# Fitting a minibinder to a LolA-like chaperone

The site on the LolA-like outer membrane lipoprotein chaperone from Nitrosophilus mixes aromatic and aliphatic side chains with acids and bases. A binder has to cover the greasy surface while compensating the polar groups that it strips of water.

Target sequence: MKIYITLFFIFTQLFAQIEINSFKSEFIQTIKDSSKKNISYYGKIYFRKPLKILWRYEKPIKKDIYIIGEKVVIVEPELEQVTISKYSDVNNIINILKGAQKITKNLYKAKYNDQKFLIYLDNEGNLKKIKFKDRFEKDVEILFLNPKQNIDIEDNIFEIVIDPSFDIIYN

Starting minibinder, 79 residues: MDIEVLVEDGKYYYAYYSFALGFTPSAKEITEEEYREFVREEVKRLLKSGNKRRLERYVRFYSKLDGIFKEVLEEVLEE

Computed backbone of the complex, before any changes:
């Protein structure tokens, strides 16, 4: 009897992983200070395993942030510039979701390098919200709107098309 | 990383990358005086780089937000 209860909990933990292999959604990212008014960023996110991620920020700034392979590429069209950096030990949404552990129905936690994340799903199992603190201890909430999971995302979404007139900055 | 600043709804922000979740941007509200100091540092960095086209793009972009970037550039050039 005791052994069965222990094994049941272990198997439940192993099979309760979030299974999102591809994703597209609108998002609102809100940064709060307990003593100050928020700012919100609006955009779209796309990702596909193993490592293709696009954060397309549309307001208040226009910025595309690609994480593909071993590179981070940041496109800032209003500044007509592209920054290319090597990808290193930076938590990304695919890895955070992969490492998430269920707390209760529709609530998961993840931890990377002393950084904690709360991950909320809706009742259909769609990604709804991610909450964390940034490096200035601001509360960050990313709310996903109209999420589509495990769908075919055309590879051209992740194609980085650089206007030849843009300045290229290598970091 | 390069210093970035924002103006939104009449408020000034220091913008930075959150390494907690990839390179997603985040922001901290600052005073106009702090904003001017960040702009001064960016202007000096751009001038030191010698990249005139990048400086022109920054002037064009930030002038749409307010006049502070151009004012600070003129002040630095007169030093």
């Amino acid at each position: 009897m005791k052994i069965y209860i222990t094994l049941f909990f272990i198997f439940t933990q192993l099979f309760a992983q979030i299974e999102i292999n591809s994703f597209k959604s609108e998002f609102i990212q809100t940064i709060k200070d307990s003593s100050k008014k928020n700012i919100s960023y609006y955009g779209k996110i796309y990702f596909r395993k193993p490592l293709k991620i696009l954060w397309r920020y549309e307001k208040p700034i226009k910025k595309d942030i690609y994480i593909i392979g071993e590179k981070v590429v940041i496109v800032e069209p209003e500044l007509e510039q592209v920054t290319i950096s090597k990808y290193s030990d930076v938590n990304n949404i695919i890895n955070i979701l992969k490492g998430a552990q269920k707390i209760t129905k529709n609530l998961y936690k993840a931890k990377y390098n002393d950084q904690k994340f709360l991950i909320y799903l809706d009742n259909e199992g769609n990604l709804k919200k991610i909450k964390f603190k940034d490096r200035f201890e601001k509360d960050v909430e990313i709310l996903f709107l109209n999420p589509k999971q495990n769908i075919d995302i055309e590879d051209n979404i992740f194609e980085i098309v650089i206007d030849p007139s843009f300045d290229i900055i290598y970091n | 990383m390069d210093i970035e600043v924002l103006v939104e709804d009449g408020k000034y922000y220091y913008a930075y990358y959150s390494f907690a979740l990839g390179f997603t941007p985040s922001a901290k509200e600052i005073t106009e005086e702090e904003y001017r100091e960040f702009v001064r540092e960016e202007v000096k960095r751009l001038l030191k780089s010698g990249n005139k086209r990048r400086l022109e793009r920054y002037v064009r972009f930030y002038s749409k937000l307010d006049g502070i970037f151009k004012e600070v550039l003129e002040e630095v050039l007169e030093e």

All structures and outcomes here come from a computational model, so they are plausible predictions that no experiment has checked. Each variant is made from the current lead, initially the starting design. Replacements are always in the binder, and their contact partners always belong to the target.

## The central loop and strand 3

We begin with L21→I and S26→N. In the binder's loop, L21 rests against target W55, I93 and F132, while S26 in strand 3 hydrogen-bonds to D134. Versus the starting design, this variant is probably a much weaker binder. It has no reliable placement, so neither replacement can be singled out.

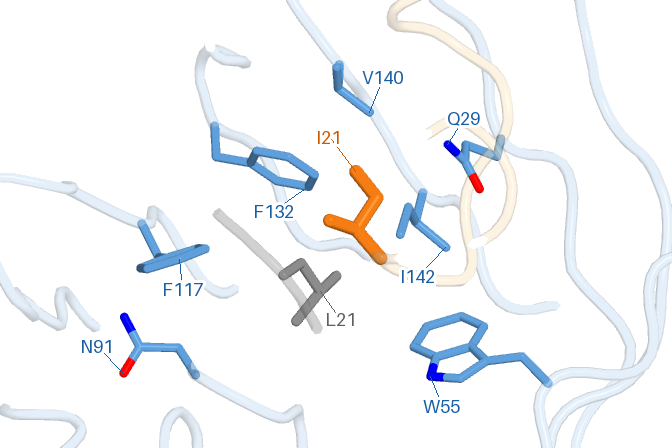
L21→I near target W55 and F132, overlaid on the earlier pose, with the old side chain gray, the new one orange and target residues blue. Here and below, any dashes link polar atoms that lie close in one sampled model; the text follows the consensus of the predictions, so the two can differ.

L21→I returns with T24→L, at a strand 3 contact with target W55, and R57→K, where helix 2 meets L79, E80 and D167. Together they are predicted to impair binding severely. I21 adds I96, F117 and I142, and L24 adds Y57, but binder Y16 loses its hydrogen bond to D134. The extra hydrophobic contact may come at the expense of fit elsewhere.

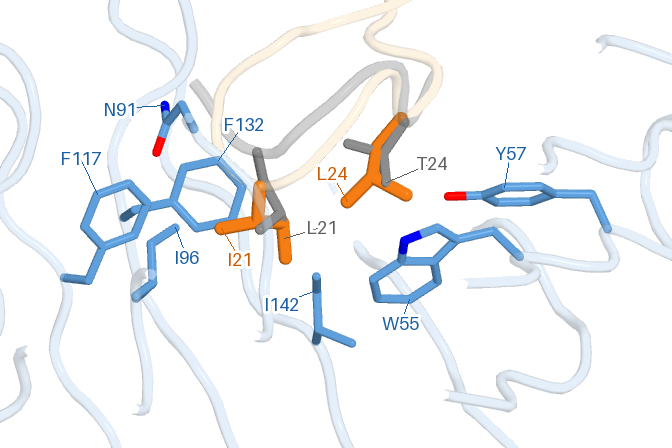
L21→I and T24→L among target W55, Y57, F117 and F132.

Next come A20→S, at a loop contact with target Q115 and F132, and A27→R, where strand 3 grazes I31, I39, Y41 and K138. This variant ranks far below the current lead for predicted binding, with no dependable pose. A hydroxyl beside F132 or a long cation near K138 could be responsible.

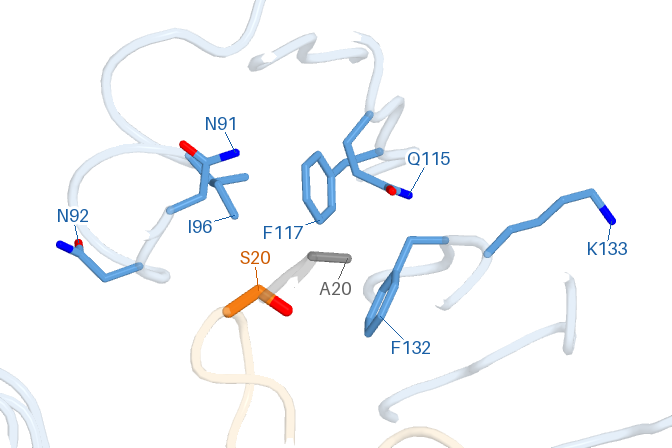
A20→S, overlaid on the earlier pose, near target Q115, F117 and F132.

## Helix 2 and the acidic patch

S18→D alters a strand 2 residue that brushes target F132 and D134. It comes with R57→K and with F61→Y, whose helix 2 ring lies against E78 and L79. This variant is probably the stronger binder, and becomes the current lead. D18 hydrogen-bonds to the R135 backbone, perhaps offsetting repulsion from D134. K57 forms salt bridges with both E80 and D167, and Y61 keeps the old ring's partners. Credit cannot be divided among them.

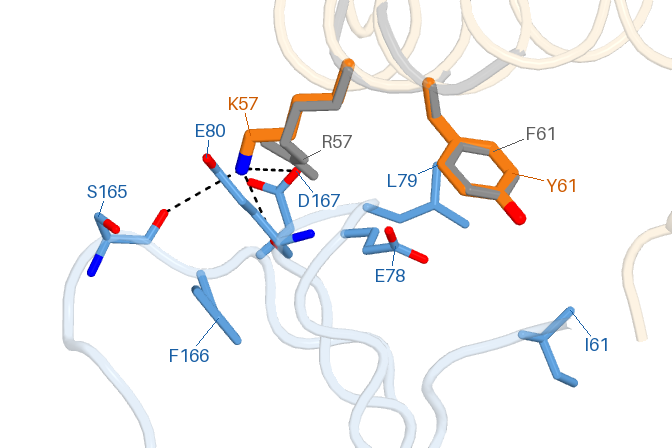
R57→K and F61→Y beside target E78, L79, E80 and D167.

## Along strand 3

G22→E changes a loop glycine whose backbone bonds to target N91, F23→K replaces a ring touching V72, and Y61→F restores the original residue beside E78 and L79. The combination is expected to impair binding greatly, and no convincing pose emerges. Since F61 is compatible with the starting pose, I suspect the new charges near hydrophobic surface.

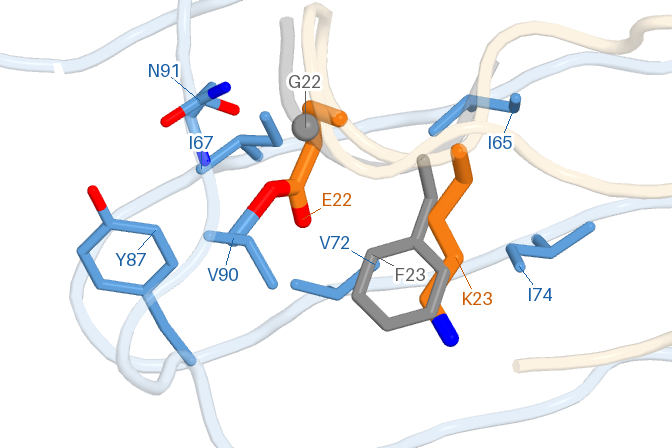
G22→E and F23→K near target V72, V90 and N91.

P25→V is paired with S26→M. The proline nestles among target Y41, Y57, I61 and I65 with its backbone bonded to Q29, and the serine bonds to D134. Against the current lead, predicted binding ranks far lower. The pose shifts, V25 retains only Y41, and M26 touches D134, F136 and K138 without the hydrogen bond. Both proline's shape and serine's hydroxyl may help position this strand.

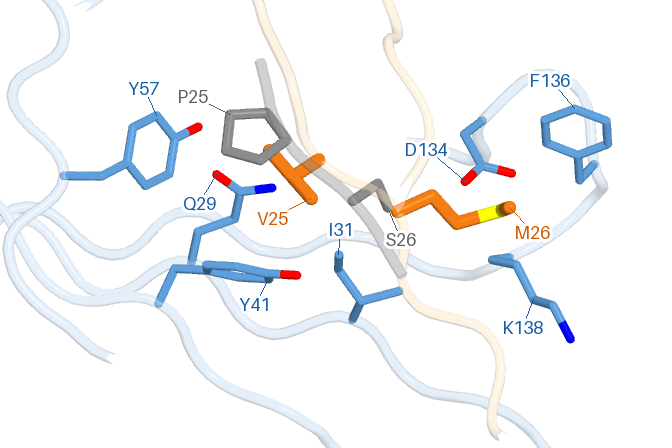
P25→V and S26→M with target Q29, Y41, Y57 and D134.

## Strands 1 and 2 and their neighbors

Y14→F, Y17→K and R53→Q come together. Y14 touches target F136, Y17 lies against K63 and I74 and bonds to K63 and R135, and R53 engages S165 and D167. This variant is probably far weaker than the current lead. F14 disengages, K17 keeps only I74, and Q53 loses the D167 salt bridge. Lysine is plausibly a poor neighbor for target K63.

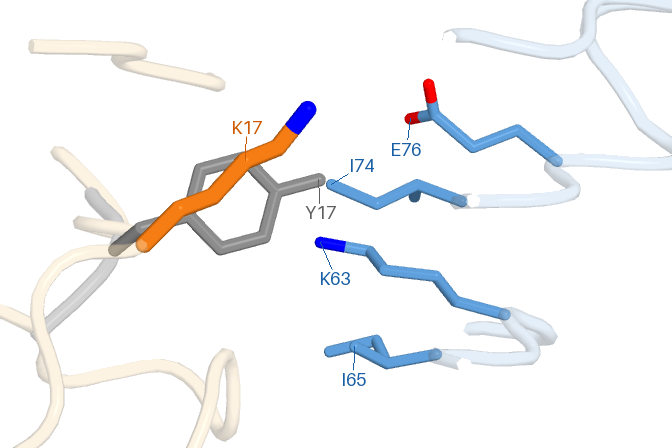
Y17→K beside target K63, I74 and E76.

E8→W changes a strand 1 contact with target I39, and R60→T a glancing helix contact with E80. In the model, the pair sharply impairs binding. W8 adds P60, but T60 has no lasting partner, and binder Y13 and Y14 lose N38 and F136 respectively. The bulky indole may disturb the adjacent strand.

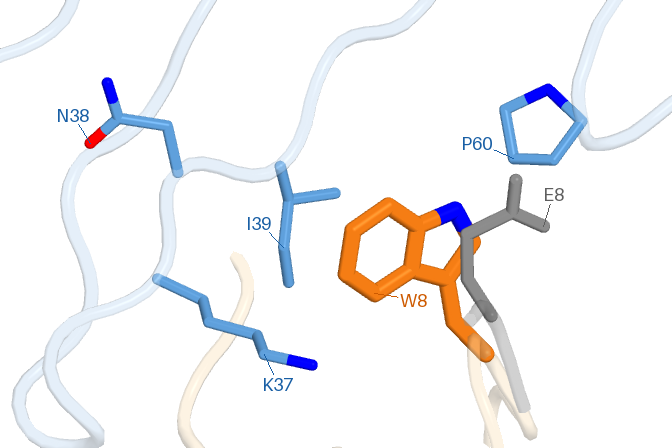
E8→W near target N38, I39 and P60.

The next variant combines Y13→F, at target N38 and I39; Y16→W, along D134, R135 and F136; and K57→N, at E80, S165 and D167. Its predicted binding ranks about level with the current lead, which stays. F13 keeps I39, W16 keeps F136, and N57 trades its salt bridges for a bond to the L79 backbone. The contacts do not explain why these losses cost so little.

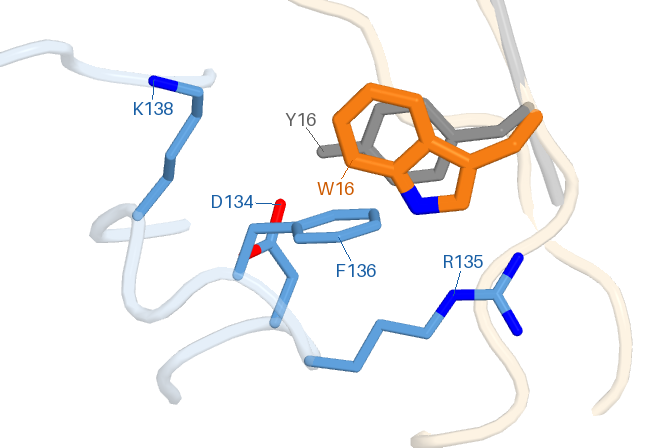
Y16→W beside target D134, R135 and F136.

Y17→L removes the ring beside target K63 and I74, A20→Y enlarges a methyl against Q115, F117 and F132, and T24→N alters a contact with W55. This is probably a much weaker binder. In a shifted pose, L17 keeps only I74, Y20 lies against N91, and N24 leaves W55. Tyrosine may simply be too large for alanine's niche.

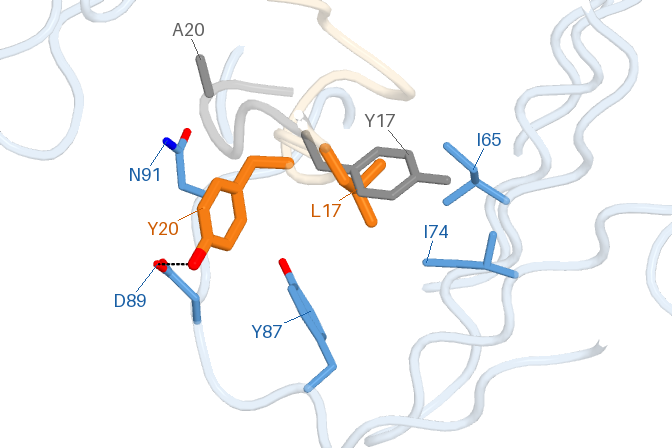
A20→Y and Y17→L near target I74 and N91, with the old binder overlaid on the new pose.

A15→E changes a strand 2 residue with no regular partner, while Y16→W again replaces the tyrosine bonded to target D134. The pair is predicted to improve binding and is carried forward. E15 hydrogen-bonds to Y41 and forms a salt bridge with K63, W16 covers R135 and F136, and binder Y17 gains a bond to E76. The new charge pair is an attractive explanation, though E15 is never tested alone.

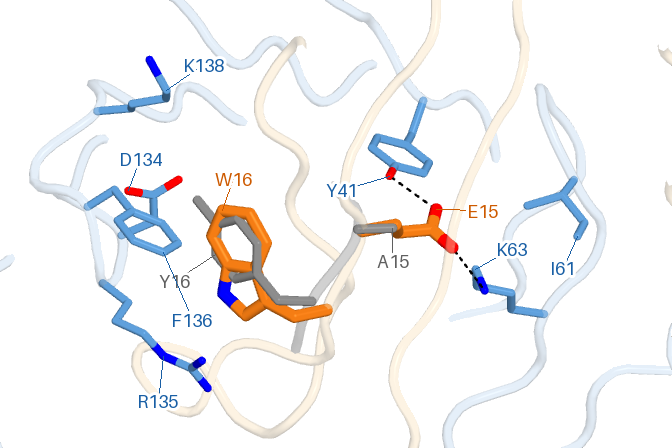
A15→E and Y16→W with target Y41, K63, R135 and F136.

## The hydrophobic center and its rim

M1→Y alters the binder's unengaged terminus, and T24→R replaces the threonine against target W55 and Y57. The variant ranks below the current lead for computed binding. R24 bonds to Q29 and reaches W55, F132 and I142, but placing a charge among these nonpolar groups may cost more than the bond repays.

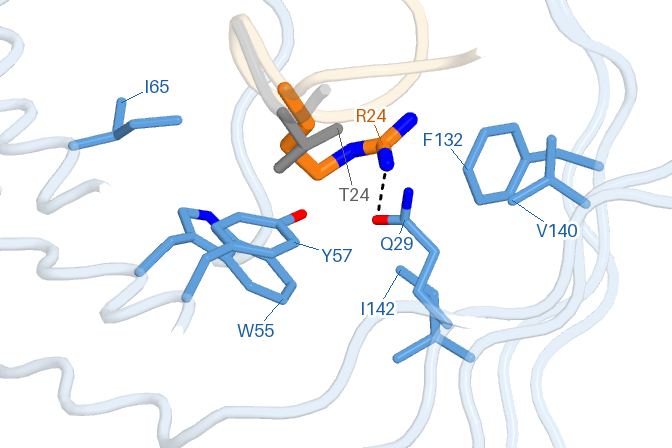
T24→R among target Q29, W55, F132 and I142.

E15→P replaces the partner of target Y41 and K63, F19→L changes a faint loop contact with N91, and R54→N replaces a helix residue bonded to Q81. The variant is probably far weaker, and cannot be placed with confidence. Proline lacks both the carboxylate and a backbone NH, so it could disrupt strand 2 as well as the salt bridge.

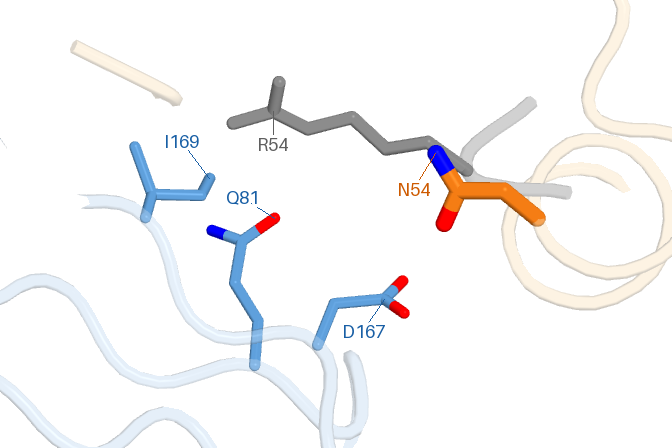
R54→N near target Q81, D167 and I169.

E4→S changes a loop residue with no persistent contact, and G22→S one that skims target I65, I67, V90 and N91. Together they have essentially no effect on predicted binding, and the current lead stands. S22 touches W55 and bonds to the N91 backbone, suggesting room for a small side chain.

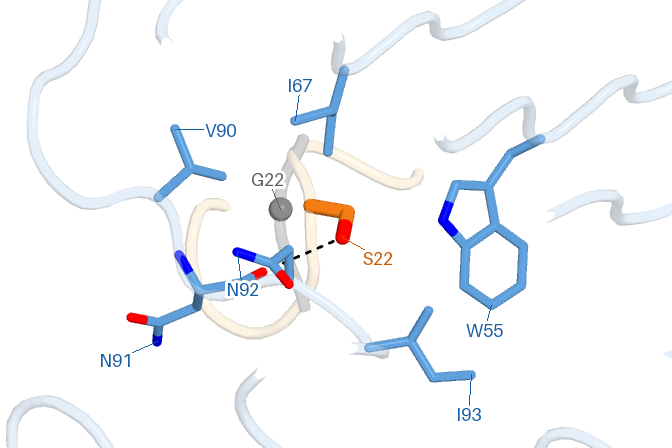
G22→S beside target W55 and N91.

Next are L6→F, where strand 1 meets target P60 and I61, and S26→F and R54→S, at the hydrogen bonds to D134 and Q81 respectively. Modelled binding ranks lower than for the current lead. F6 touches I39 and P60, F26 touches I31 and D134, and S54 disengages. The added rings apparently do not repay the lost hydrogen bonds.

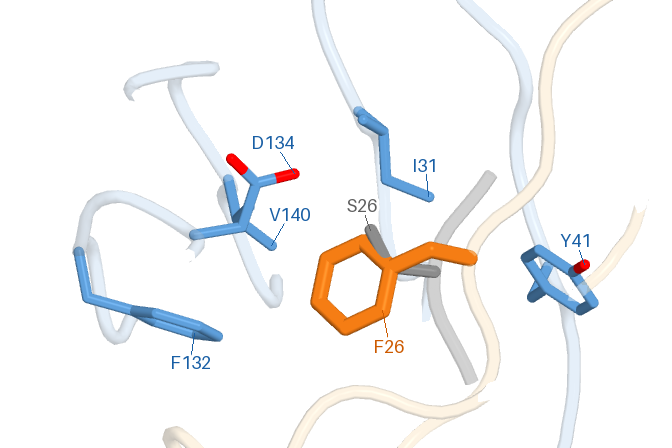
S26→F near target I31 and D134.

E4→Q neutralizes the unpartnered loop acid, and K28→P replaces a strand 3 lysine lying against target K138. The pair is expected to impair binding. Q4 reaches L79 and P28 switches to F136, while binder L6 and E8 both lose P60. Proline may distort the strand and move its neighbors.

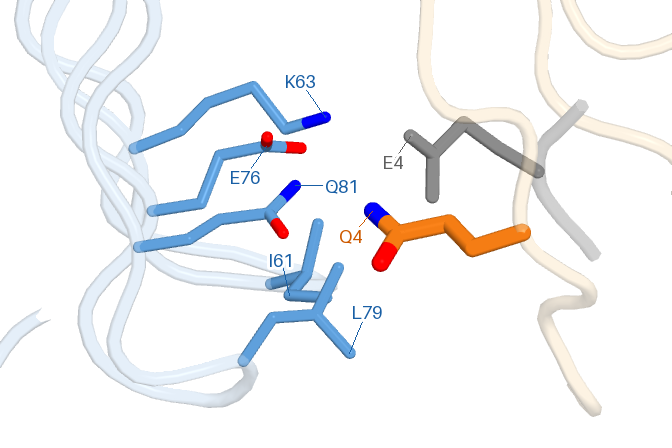
E4→Q near target K63, E76 and L79.

E4→D shortens that same acid, E8→Y changes a contact with target P60, and K28→I replaces the lysine beside K138. This variant ranks higher for predicted binding and becomes the current lead. D4 remains free, and Y8 and I28 keep their predecessors' partners. A ring against proline and the removal of a cation beside K138 are both plausible gains, but the contacts cannot distinguish them.

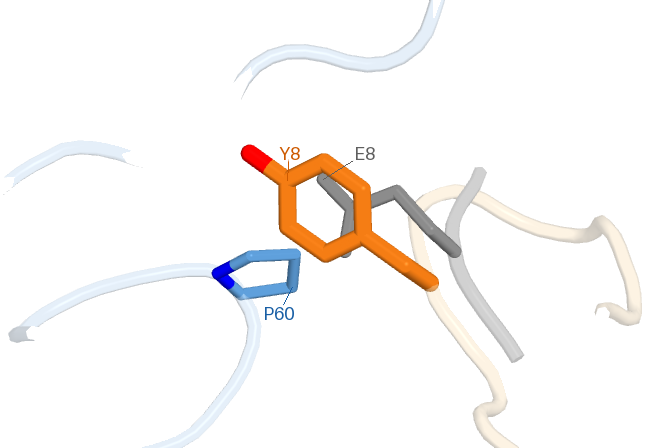
E8→Y against target P60.

L21→M changes the contact with target W55, I93 and F132, A27→S adds a hydroxyl near Y41, and Y61→A removes the ring against I61, E78 and L79. Versus the current lead, this is probably the weaker binder. M21 adds I96, F117 and I130, and S27 bonds to Y41 and K138, but A61 scarcely reaches the target. Losing the ring may outweigh those gains.

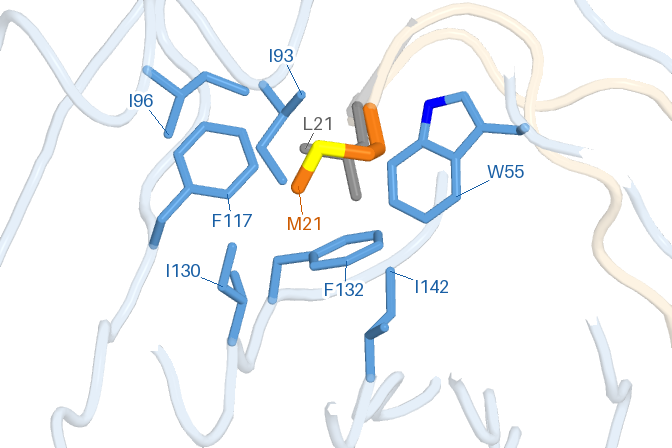
L21→M among target W55, I93, F117 and F132.

## The whole interface

The best design carries E4→D, E8→Y, A15→E, Y16→W, S18→D, K28→I, R57→K and F61→Y. It is predicted to bind far better than the start, with a confidently modelled interface.

Final sequence: MDIDVLVYDGKYYYEWYDFALGFTPSAIEITEEEYREFVREEVKRLLKSGNKRRLEKYVRYYSKLDGIFKEVLEEVLEE

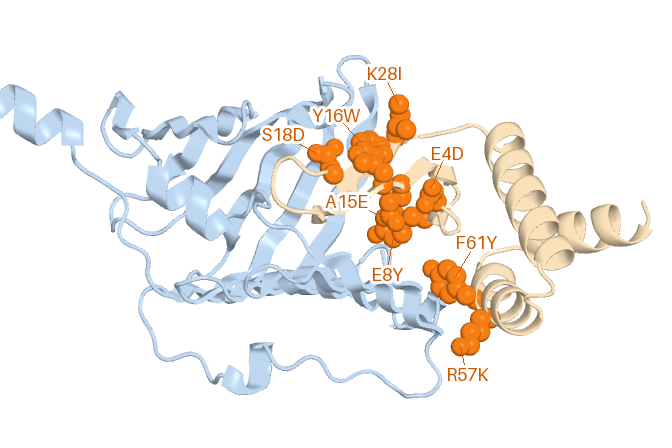
The final complex, with the target pale blue, the binder pale orange and side chains that differ from the start as orange spheres.

Because replacements always come in groups, preferences at single positions are inferences. At the center, the predictions favor compact binder residues: A20 and L21 against target F132, T24 and P25 against Y57, and glycine or serine at 22. Beside them, binder F23 supplies a hydrophobic ring and S26 a hydroxyl for target D134.

Around that center, they favor binder E15 and Y17 as partners for target K63, and aromatic rings at binder positions 16 and 61. The best design also offers R53, R54 and K57 to the target's acidic E80 and D167, although a variant lacking the charge at 57 holds level. The predictions argue against charges at binder positions 22 to 24, bulk at 20 or 26, and new prolines in the strands. They also warn against judging a side chain by how many neighbors it touches, since added contacts repeatedly accompany weaker predicted binding.